How does a small helical protein grip a surface where a few greasy side chains lie among many charged ones? That was the problem posed by this site on a putative hydrolase or acyltransferase of the alpha/beta superfamily, from Flavobacteriales. Covering nonpolar groups releases water, but a charge that loses its water usually needs a partner in return.

The target sequence was: MSSVRTFTFKEVTFHFTSKGSGPAILFLHGFLENKEMWNGIINGLPTALRKITVDLPGHGKSGNIGYIHTMEEMAEMVKALVDKLKLKKVFLVGHSMGGYVALAFAEKHPELVKGLVLMNSTTRADSDQKKKDRDRAIKLVKENHKSFIRNAIPHLFRPKNRRNMLEHVNHVKAEALKTSKQGIIAALEGMKIRDDREVLLHFAPYHFLFIAAKNDPVFPFEVLEDQLQANRVTPCITENGHMAHLEDFETVLTAIKKFVREN

The 75-residue minibinder started as: MTEDERIRKALKRFLKYAEEALEERLKNSDDEKIKELLKLARELEELVEKYTVPEIIKMIKRFLRGYIIVIEEGE

Computed backbone of the complex, before any changes:
Amino acid sequence: MSSVRTFTFKEVTFHFTSKGSGPAILFLHGFLENKEMWNGIINGLPTALRKITVDLPGHGKSGNIGYIHTMEEMAEMVKALVDKLKLKKVFLVGHSMGGYVALAFAEKHPELVKGLVLMNSTTRADSDQKKKDRDRAIKLVKENHKSFIRNAIPHLFRPKNRRNMLEHVNHVKAEALKTSKQGIIAALEGMKIRDDREVLLHFAPYHFLFIAAKNDPVFPFEVLEDQLQANRVTPCITENGHMAHLEDFETVLTAIKKFVREN
Amino acid sequence: MTEDERIRKALKRFLKYAEEALEERLKNSDDEKIKELLKLARELEELVEKYTVPEIIKMIKRFLRGYIIVIEEGE
């Protein structure tokens, strides 16, 4: 049975869990999420895998480092956790923003990466329009971050699932509401300025599982198609929306199991 | 920025990270394999603009194979 543990990075306390033994898988949540999003996936994985979750800067119960949390800085916090646990190689699983963090980690520390799972994410940097959207989101968060969260969360789900999965929508919303105003703004600023890492799909020494949803309201499927065809990528196409760990749970779990077994 | 420019920028960034890791290893080691890889990484960084994108990616893939082996052995 795992319990919540802590460590310090840059004089800030971060919360993580570790459950099981054997090859390590490190799970990285997305924007407005926390380490608890992985509980269903983790319970479906064999005990012979070591499953590690962490609350990223400004999210869950982990503290804020500053006023901008870059994907590179979040990745260095993840590196500090890897070092603390004395891990030699890890699989990384990143959801959305967690995918950006995983890419930053894997770019800098390729020798530590067994394989990289991108779920409902992209390897590309923000477009100019997306950067403007983030600036508007920051203004809305400064005015009323809880209203921003309540409005944003349902739109992550495929439209038909917003009603059909209302209990899941409400649970995700409740967890997101635990996120501080500072943590939200710092993450939006960090995502806005991230580097493009698409080239890793073509030359990295590790393989990718890219889980992409046909009806993701955040990442239109057609924008992702060429990333899914890259040489180092095994695609997993799901039917529903941005919350594939909930909306397509069995498909996601099966794909992760197979990827870890084969890499 | 063009796609080629984005790719070349990312390849340079990767090579700089590899150089930093190799330099850190040399603080605690005098390993000639590490010194040779560091020299190669620096040379590849200078060559990123001089070859086609497919050519420089192929060269960097070869570098990566040696780099991973050396980093893992030094552990």
């Amino acid at each position: 049975m795992s319990s919540v543990r802590t460590f310090t990075f840059k004089e800030v306390t971060f919360h993580f869990t570790s459950k099981g033994s054997g090859p390590a898988i490190l799970f990285l949540h997305g924007f407005l999420e926390n380490k608890e999003m992985w509980n269903g996936i983790i319970n479906g994985l064999p005990t012979a895998l070591r499953k590690i979750t962490v609350d990223l800067p400004g999210h869950g119960k982990s503290g804020n480092i500053g006023y901008i949390h870059t994907m590179e800085e979040m990745a260095e916090m993840v590196k500090a956790l890897v070092d603390k646990l004395k891990l030699k190689k890890v699989f990384l699983v990143g959801h959305s923003m967690g995918g950006y963090v995983a890419l930053a980690f894997a770019e800098k520390h390729p020798e530590l990466v067994k394989g990289l799972v991108l779920m409902n994410s992209t390897t590309r940097a923000d477009s100019d329009q997306k950067k403007k959207d983030r600036d508007r989101a920051i203004k809305l968060v400064k005015e009323n971050h809880k209203s921003f969260i309540r409005n944003a969360i349902p739109h992550l789900f495929r439209p038909k699932n917003r009603r059909n999965m209302l209990e899941h929508v409400n649970h995700v919303k409740a967890e997101a509401l635990k996120t501080s105003k500072q943590g939200i703004i710092a993450a939006l600023e960090g995502m806005k300025i991230r580097d493009d890492r698409e080239v890793l799909l073509h030359f990295a020494p590790y393989h990718f599982l890219f889980i992409a949803a046909k009806n993701d309201p955040v990442f239109p499927f057609e924008v992702l198609e060429d990333q899914l065809q890259a040489n180092r990528v095994t695609p997993c196409i799901t039917e529903n929306g941005h919350m594939a760990h909930l909306e397509d749970f069995e498909t996601v779990l099966t794909a992760i199991k197979k990827f870890v077994r084969e890499n | 920025m063009t796609e080629d420019e984005r790719i070349r920028k990312a390849l340079k960034r990767f090579l700089k990270y590899a150089e930093e890791a190799l330099e850190e290893r040399l603080k605690n080691s005098d390993d000639e394999k590490i010194k040779e890889l560091l020299k190669l990484a620096r040379e590849l960084e200078e060559l990123v603009e001089k070859y086609t994108v497919p050519e420089i990616i192929k060269m960097i893939k070869r570098f990566l194979r040696g780099y991973i082996i050396v980093i893992e052995e030094g552990e």

All structures and outcomes here were computed, and none was tested in the laboratory. Each design was made from, and compared with, the best one so far, called the reference. Swaps always refer to the binder.

At the start, the binder's first helix laid A10, L11 and F14 against the target's V199 and F203 patch, while binder R6 and R13 formed salt bridges with target D196, E107 and D195. Its third helix ran from target F203 past P205, P110 and E111 to K89.

The first design, Y17->R, was predicted to weaken binding sharply. The tyrosine, in the first helix, had rested against target E107 and K108, and with arginine the binder had no reliable placement. A flat ring can cover the carbon stems of both residues, whereas a positive charge might suit one and repel the other.

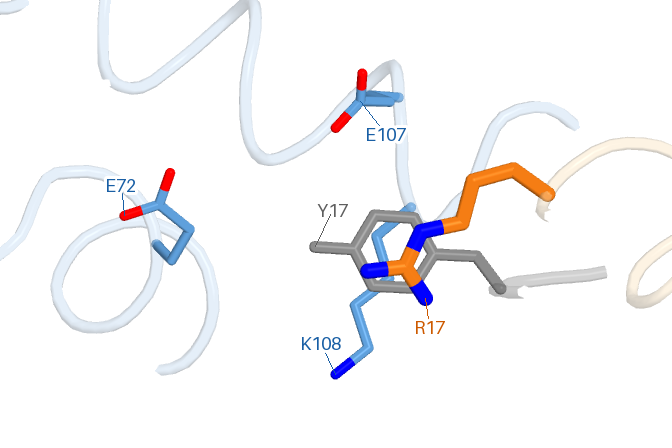
Y17->R near target E72, E107 and K108, with the old side chain gray, the new one orange and target residues blue, as in all close-ups. Here and below, any dashes link polar atoms that lie close in one sampled model; the text goes by what most predictions agree on, which may be fewer bonds.

With Y67->V, in the third helix, computed binding fell steeply. The tyrosine had only grazed target P110 and E111, yet the variant could not be docked with confidence. So light a contact hardly explained the loss, though valine's poor fit to helices may have contributed.

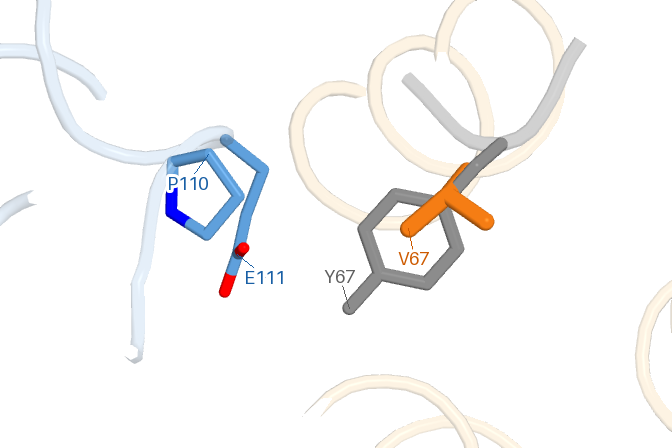
Y67->V, overlaid on the earlier pose, near target P110 and E111.

Together, E20->L, I60->W and E75->K were predicted to be very damaging. Neither glutamate had held a steady target contact, and binder I60 had just brushed target F203. The complex became uncertain; tryptophan may have crowded the interface, but no single swap could be blamed.

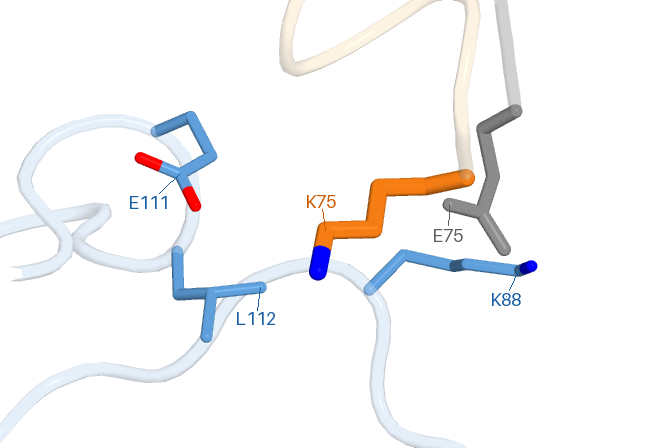
E75->K, overlaid on the earlier pose, near target K88, E111 and L112.

L64->Y was predicted to be tolerated, with little change. Leucine in the third helix had packed against target F203 and P205, while tyrosine lay against P110 and P205. Aromatic rings sit well on prolines, so this looked like an even trade. Leucine stayed.

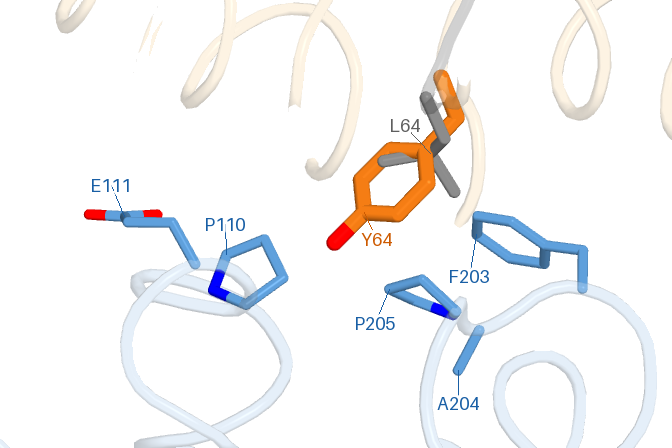
L64->Y among target P110, E111, F203, A204 and P205.

Computed binding dropped a long way with E75->A, at the binder's tail end. The glutamate had no lasting partner on the target, yet the alanine variant found no dependable pose. The contacts left this unexplained.

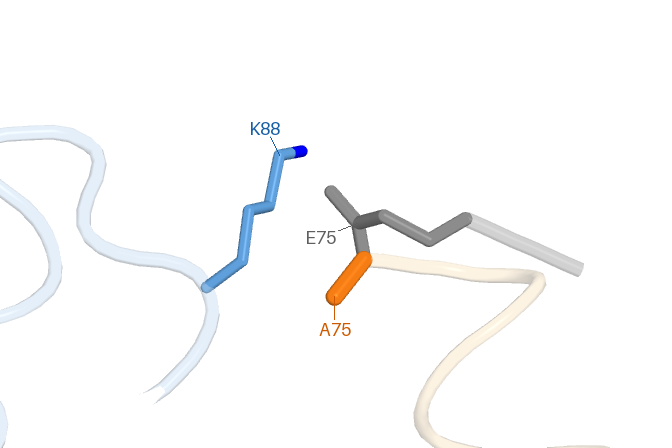
E75->A, overlaid on the earlier pose, near target K88.

I7->F, in the first helix, was predicted to strengthen binding. Isoleucine had scarcely reached target V199, whereas phenylalanine packed on both V199 and F203. The longer reach of the ring probably covered more nonpolar surface, outweighing lost contacts of binder K61 with target F203 and binder I71 with target E111. This became the reference.

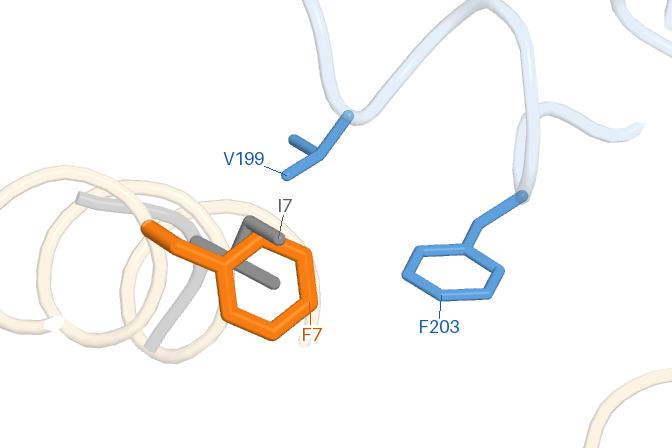
I7->F beside target V199 and F203.

The next design combined F7->Y, K61->H and E75->R, and computed binding went up. Binder Y7 kept target V199 but let go of F203, which binder H61 now met, where lysine had lacked a steady contact. Binder R75 lay against target K89 despite their like charges; glutamate had only skimmed it. Binder I57 also gained target F203, and binder I71 regained target E111. The credit could not be divided, and all three swaps were carried forward.

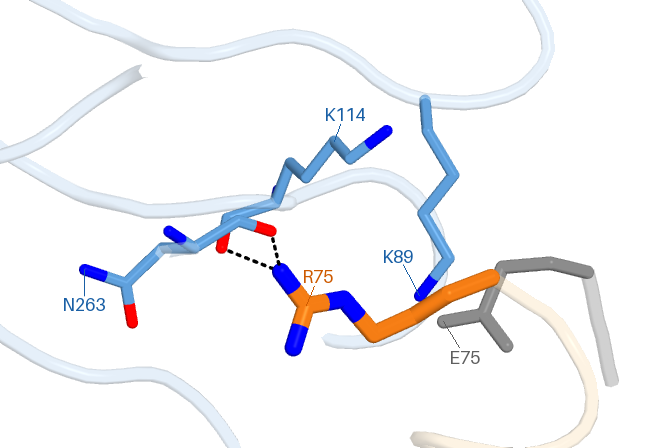
E75->R near target K89, K114 and N263.

F14->Q was predicted to be highly advantageous. Phenylalanine in the first helix had packed on target F203; glutamine kept that contact, added E107 and hydrogen-bonded to the E107 backbone. The pose shifted, bringing binder Y7 against target E198 and giving binder R6 a salt bridge to it, though binder E3 also approached that like charge. Binder A10, H61 and Y67 lost contacts with target V199, F203 and P205, respectively. A slimmer, flexible side chain may have let the helix settle better. This design took over as the reference.

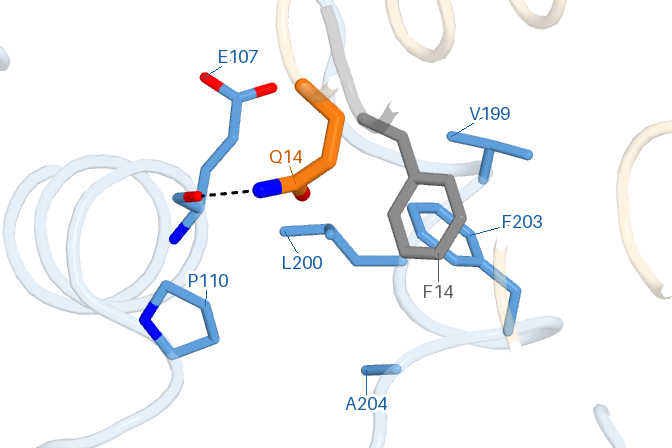
F14->Q among target E107, P110, V199, L200, F203 and A204.

Y7->L was predicted to weaken binding greatly. In the shifted pose, tyrosine had packed on target E198, V199 and H202 and hydrogen-bonded to E198 and H202. Leucine kept only V199, and a regained contact between binder A10 and that valine did not compensate. As with the original isoleucine, an aliphatic side chain seemed too short here, and it offered no hydroxyl.

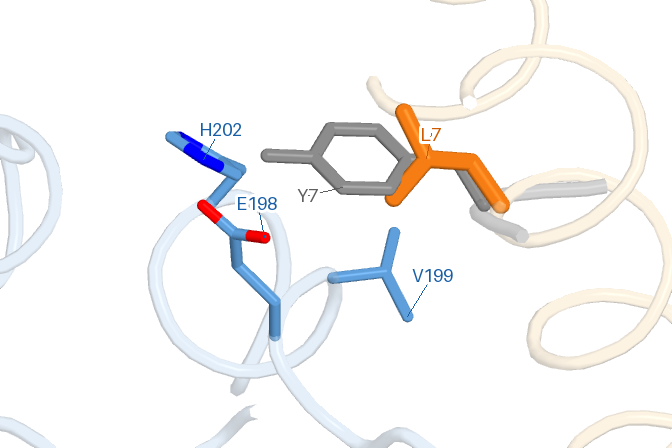
Y7->L beside target E198, V199 and H202.

Computed binding hardly moved with E72->D, late in the third helix. Both acids formed a salt bridge with target K89, whose flexibility presumably absorbed the difference in length. Binder R75 came near the same lysine, and the reference kept its glutamate.

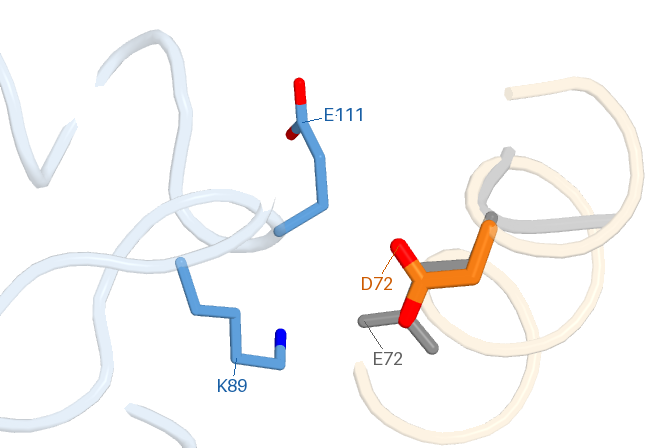
E72->D near target K89 and E111.

For L11->E, the prediction was a severe weakening of binding. Leucine had sat on target V199 and F203, and glutamate left the binder without a credible position. Burying a carboxylate against nonpolar groups would probably cost it water without supplying a partner.

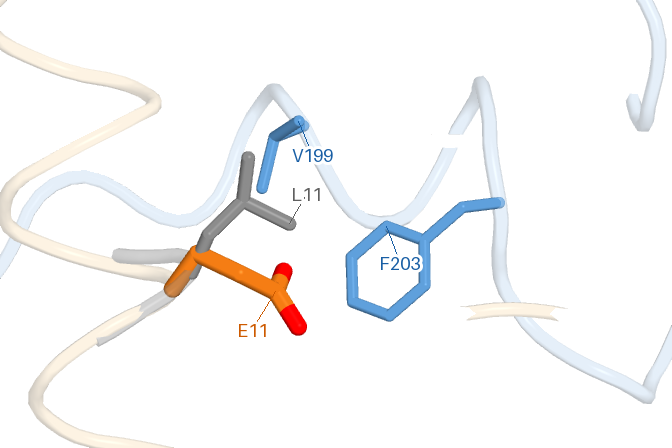
L11->E, overlaid on the earlier pose, beside target V199 and F203.

Y17->E sent computed binding far down. The ring's packing on target E107 and K108 gave way to an unresolved complex. A negative charge had fared no better than a positive one, suggesting that the ring supplied something a charge could not.

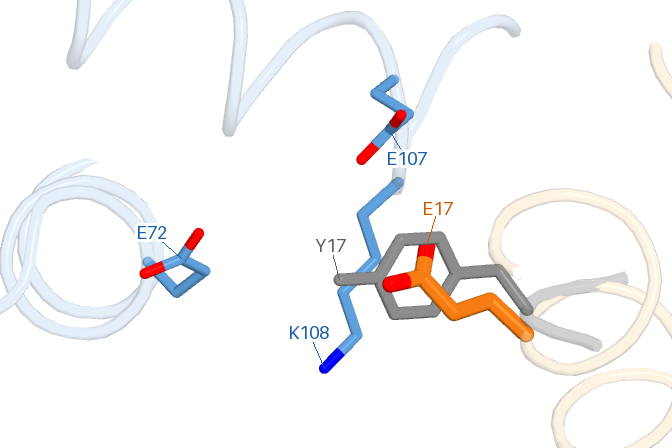
Y17->E, overlaid on the earlier pose, near target E72, E107 and K108.

I60->A was predicted to be strongly damaging. By now this third-helix isoleucine packed properly on target F203, and no trustworthy pose survived its removal. A methyl group likely left a gap beside the target's ring.

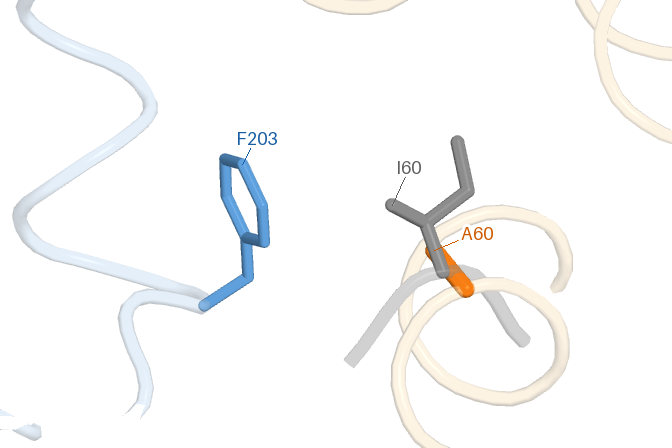
I60->A, overlaid on the earlier pose, beside target F203.

Q14->M left predicted binding about where it was. Methionine lost the hydrogen bond to the backbone of target E107, but still packed on E107 and F203 and added L200, while binder I57 lost target H202. The hydrogen bond was thus replaceable, which suggested that the earlier gain owed much to a slender shape. Glutamine was retained.

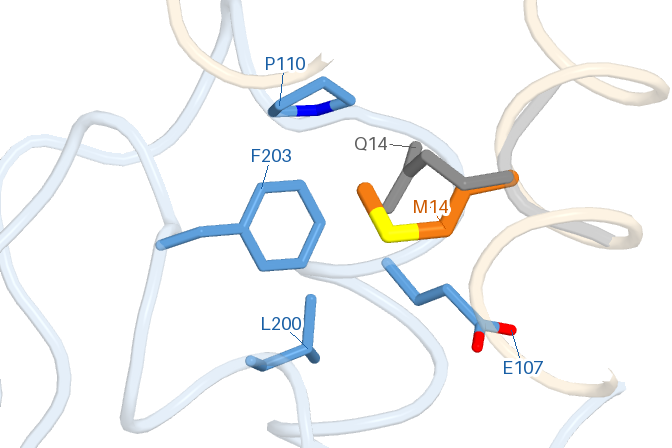
Q14->M among target E107, P110, L200 and F203.

R65->K, in the third helix, was predicted to be tolerated without real gain. Arginine had stood near the like-charged target R232, whereas lysine made no steady contact, and binder L64 picked up target P205. Any repulsion had apparently been mild, and the reference was unchanged.

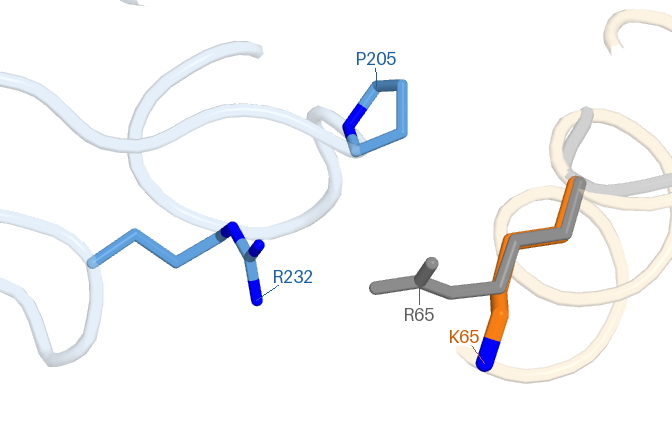
R65->K near target P205 and R232.

With Y17->L, computed binding went down heavily. Tyrosine's contacts with target E107 and K108 were replaced by no well-defined arrangement at all. Since leucine is uncharged, charge alone could not account for the losses here; the ring, its reach or its hydroxyl seemed to matter.

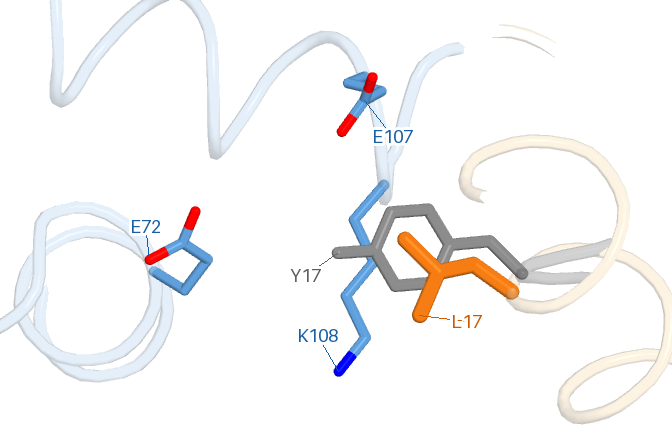
Y17->L, overlaid on the earlier pose, near target E72, E107 and K108.

Y17->R, tried on the current reference, was again predicted to be very damaging. Without the ring on target E107 and K108, the binder's placement was once more uncertain. The gains made elsewhere had evidently not freed it from depending on this tyrosine.

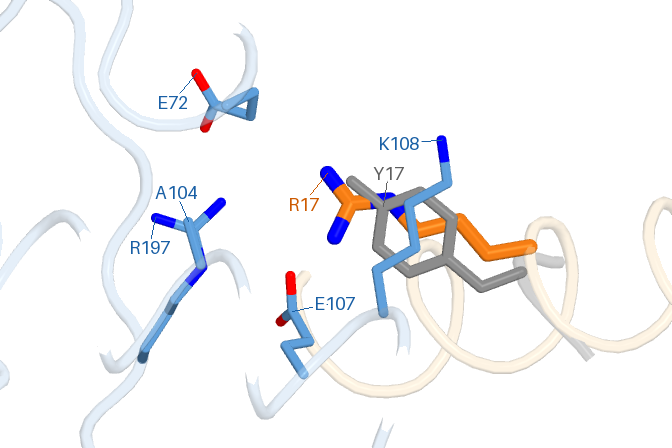
Y17->R, overlaid on the earlier pose, near target E72, A104, E107, K108 and R197.

L11->M was predicted to strengthen binding. Methionine touched target V199 and F203 more lightly than leucine had, but binder H61, L64 and Y67 gained packing on target F203, P205 and P110, respectively. A pliable side chain that was still nonpolar may have let the third helix seat more closely. The swap was kept.

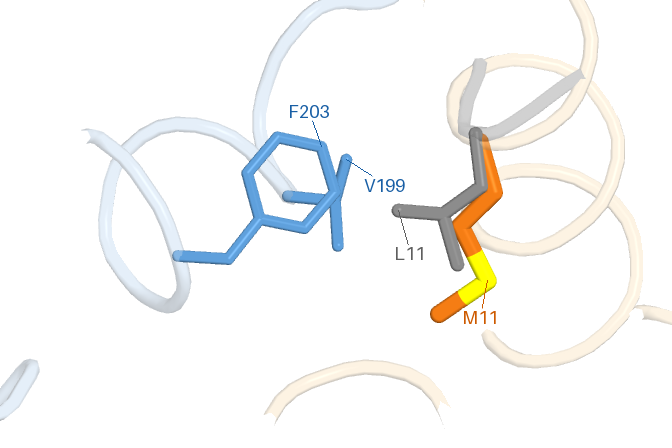
L11->M beside target V199 and F203.

That design was the best overall, with a confidently modelled interface and predicted binding far above that of the start. It carried I7->Y, L11->M, F14->Q, K61->H and E75->R.

Its sequence was: MTEDERYRKAMKRQLKYAEEALEERLKNSDDEKIKELLKLARELEELVEKYTVPEIIKMIHRFLRGYIIVIEEGR

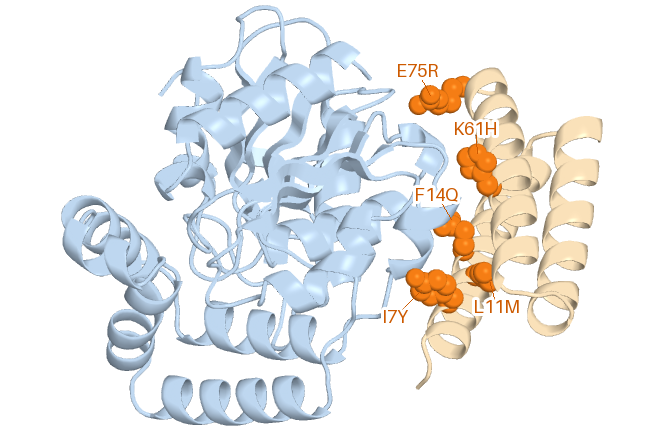
The whole final complex, with the target pale blue, the binder pale orange and side chains that differ from the start as orange spheres.

The predictions favored a binder that surrounded target V199 and F203 with nonpolar surface and met the charged rim with rings and polar partners. In the first helix, that meant an aromatic residue at 7, with tyrosine reaching target E198 and H202; a flexible nonpolar residue at 11; slender glutamine or methionine at 14; and tyrosine at 17, over target E107 and K108. Binder R6 and R13 paired with the target's acids, though neither was varied.

In the third helix, binder I57, I60, H61 and L64 gathered around target F203, while binder Y67, I68 and I71 covered the P110, E111 and P205 region. Position 64 accepted leucine or tyrosine, 65 either arginine or lysine, and 72 either acid opposite target K89. Binder R75 ended up hydrogen-bonded to the backbone of target K88, although its own contribution was never isolated. The predictions argued against an acid at 11, leucine at 7, charged or aliphatic replacements at 17, and shrinking 60, 67 or 75, even where the existing contact looked slight.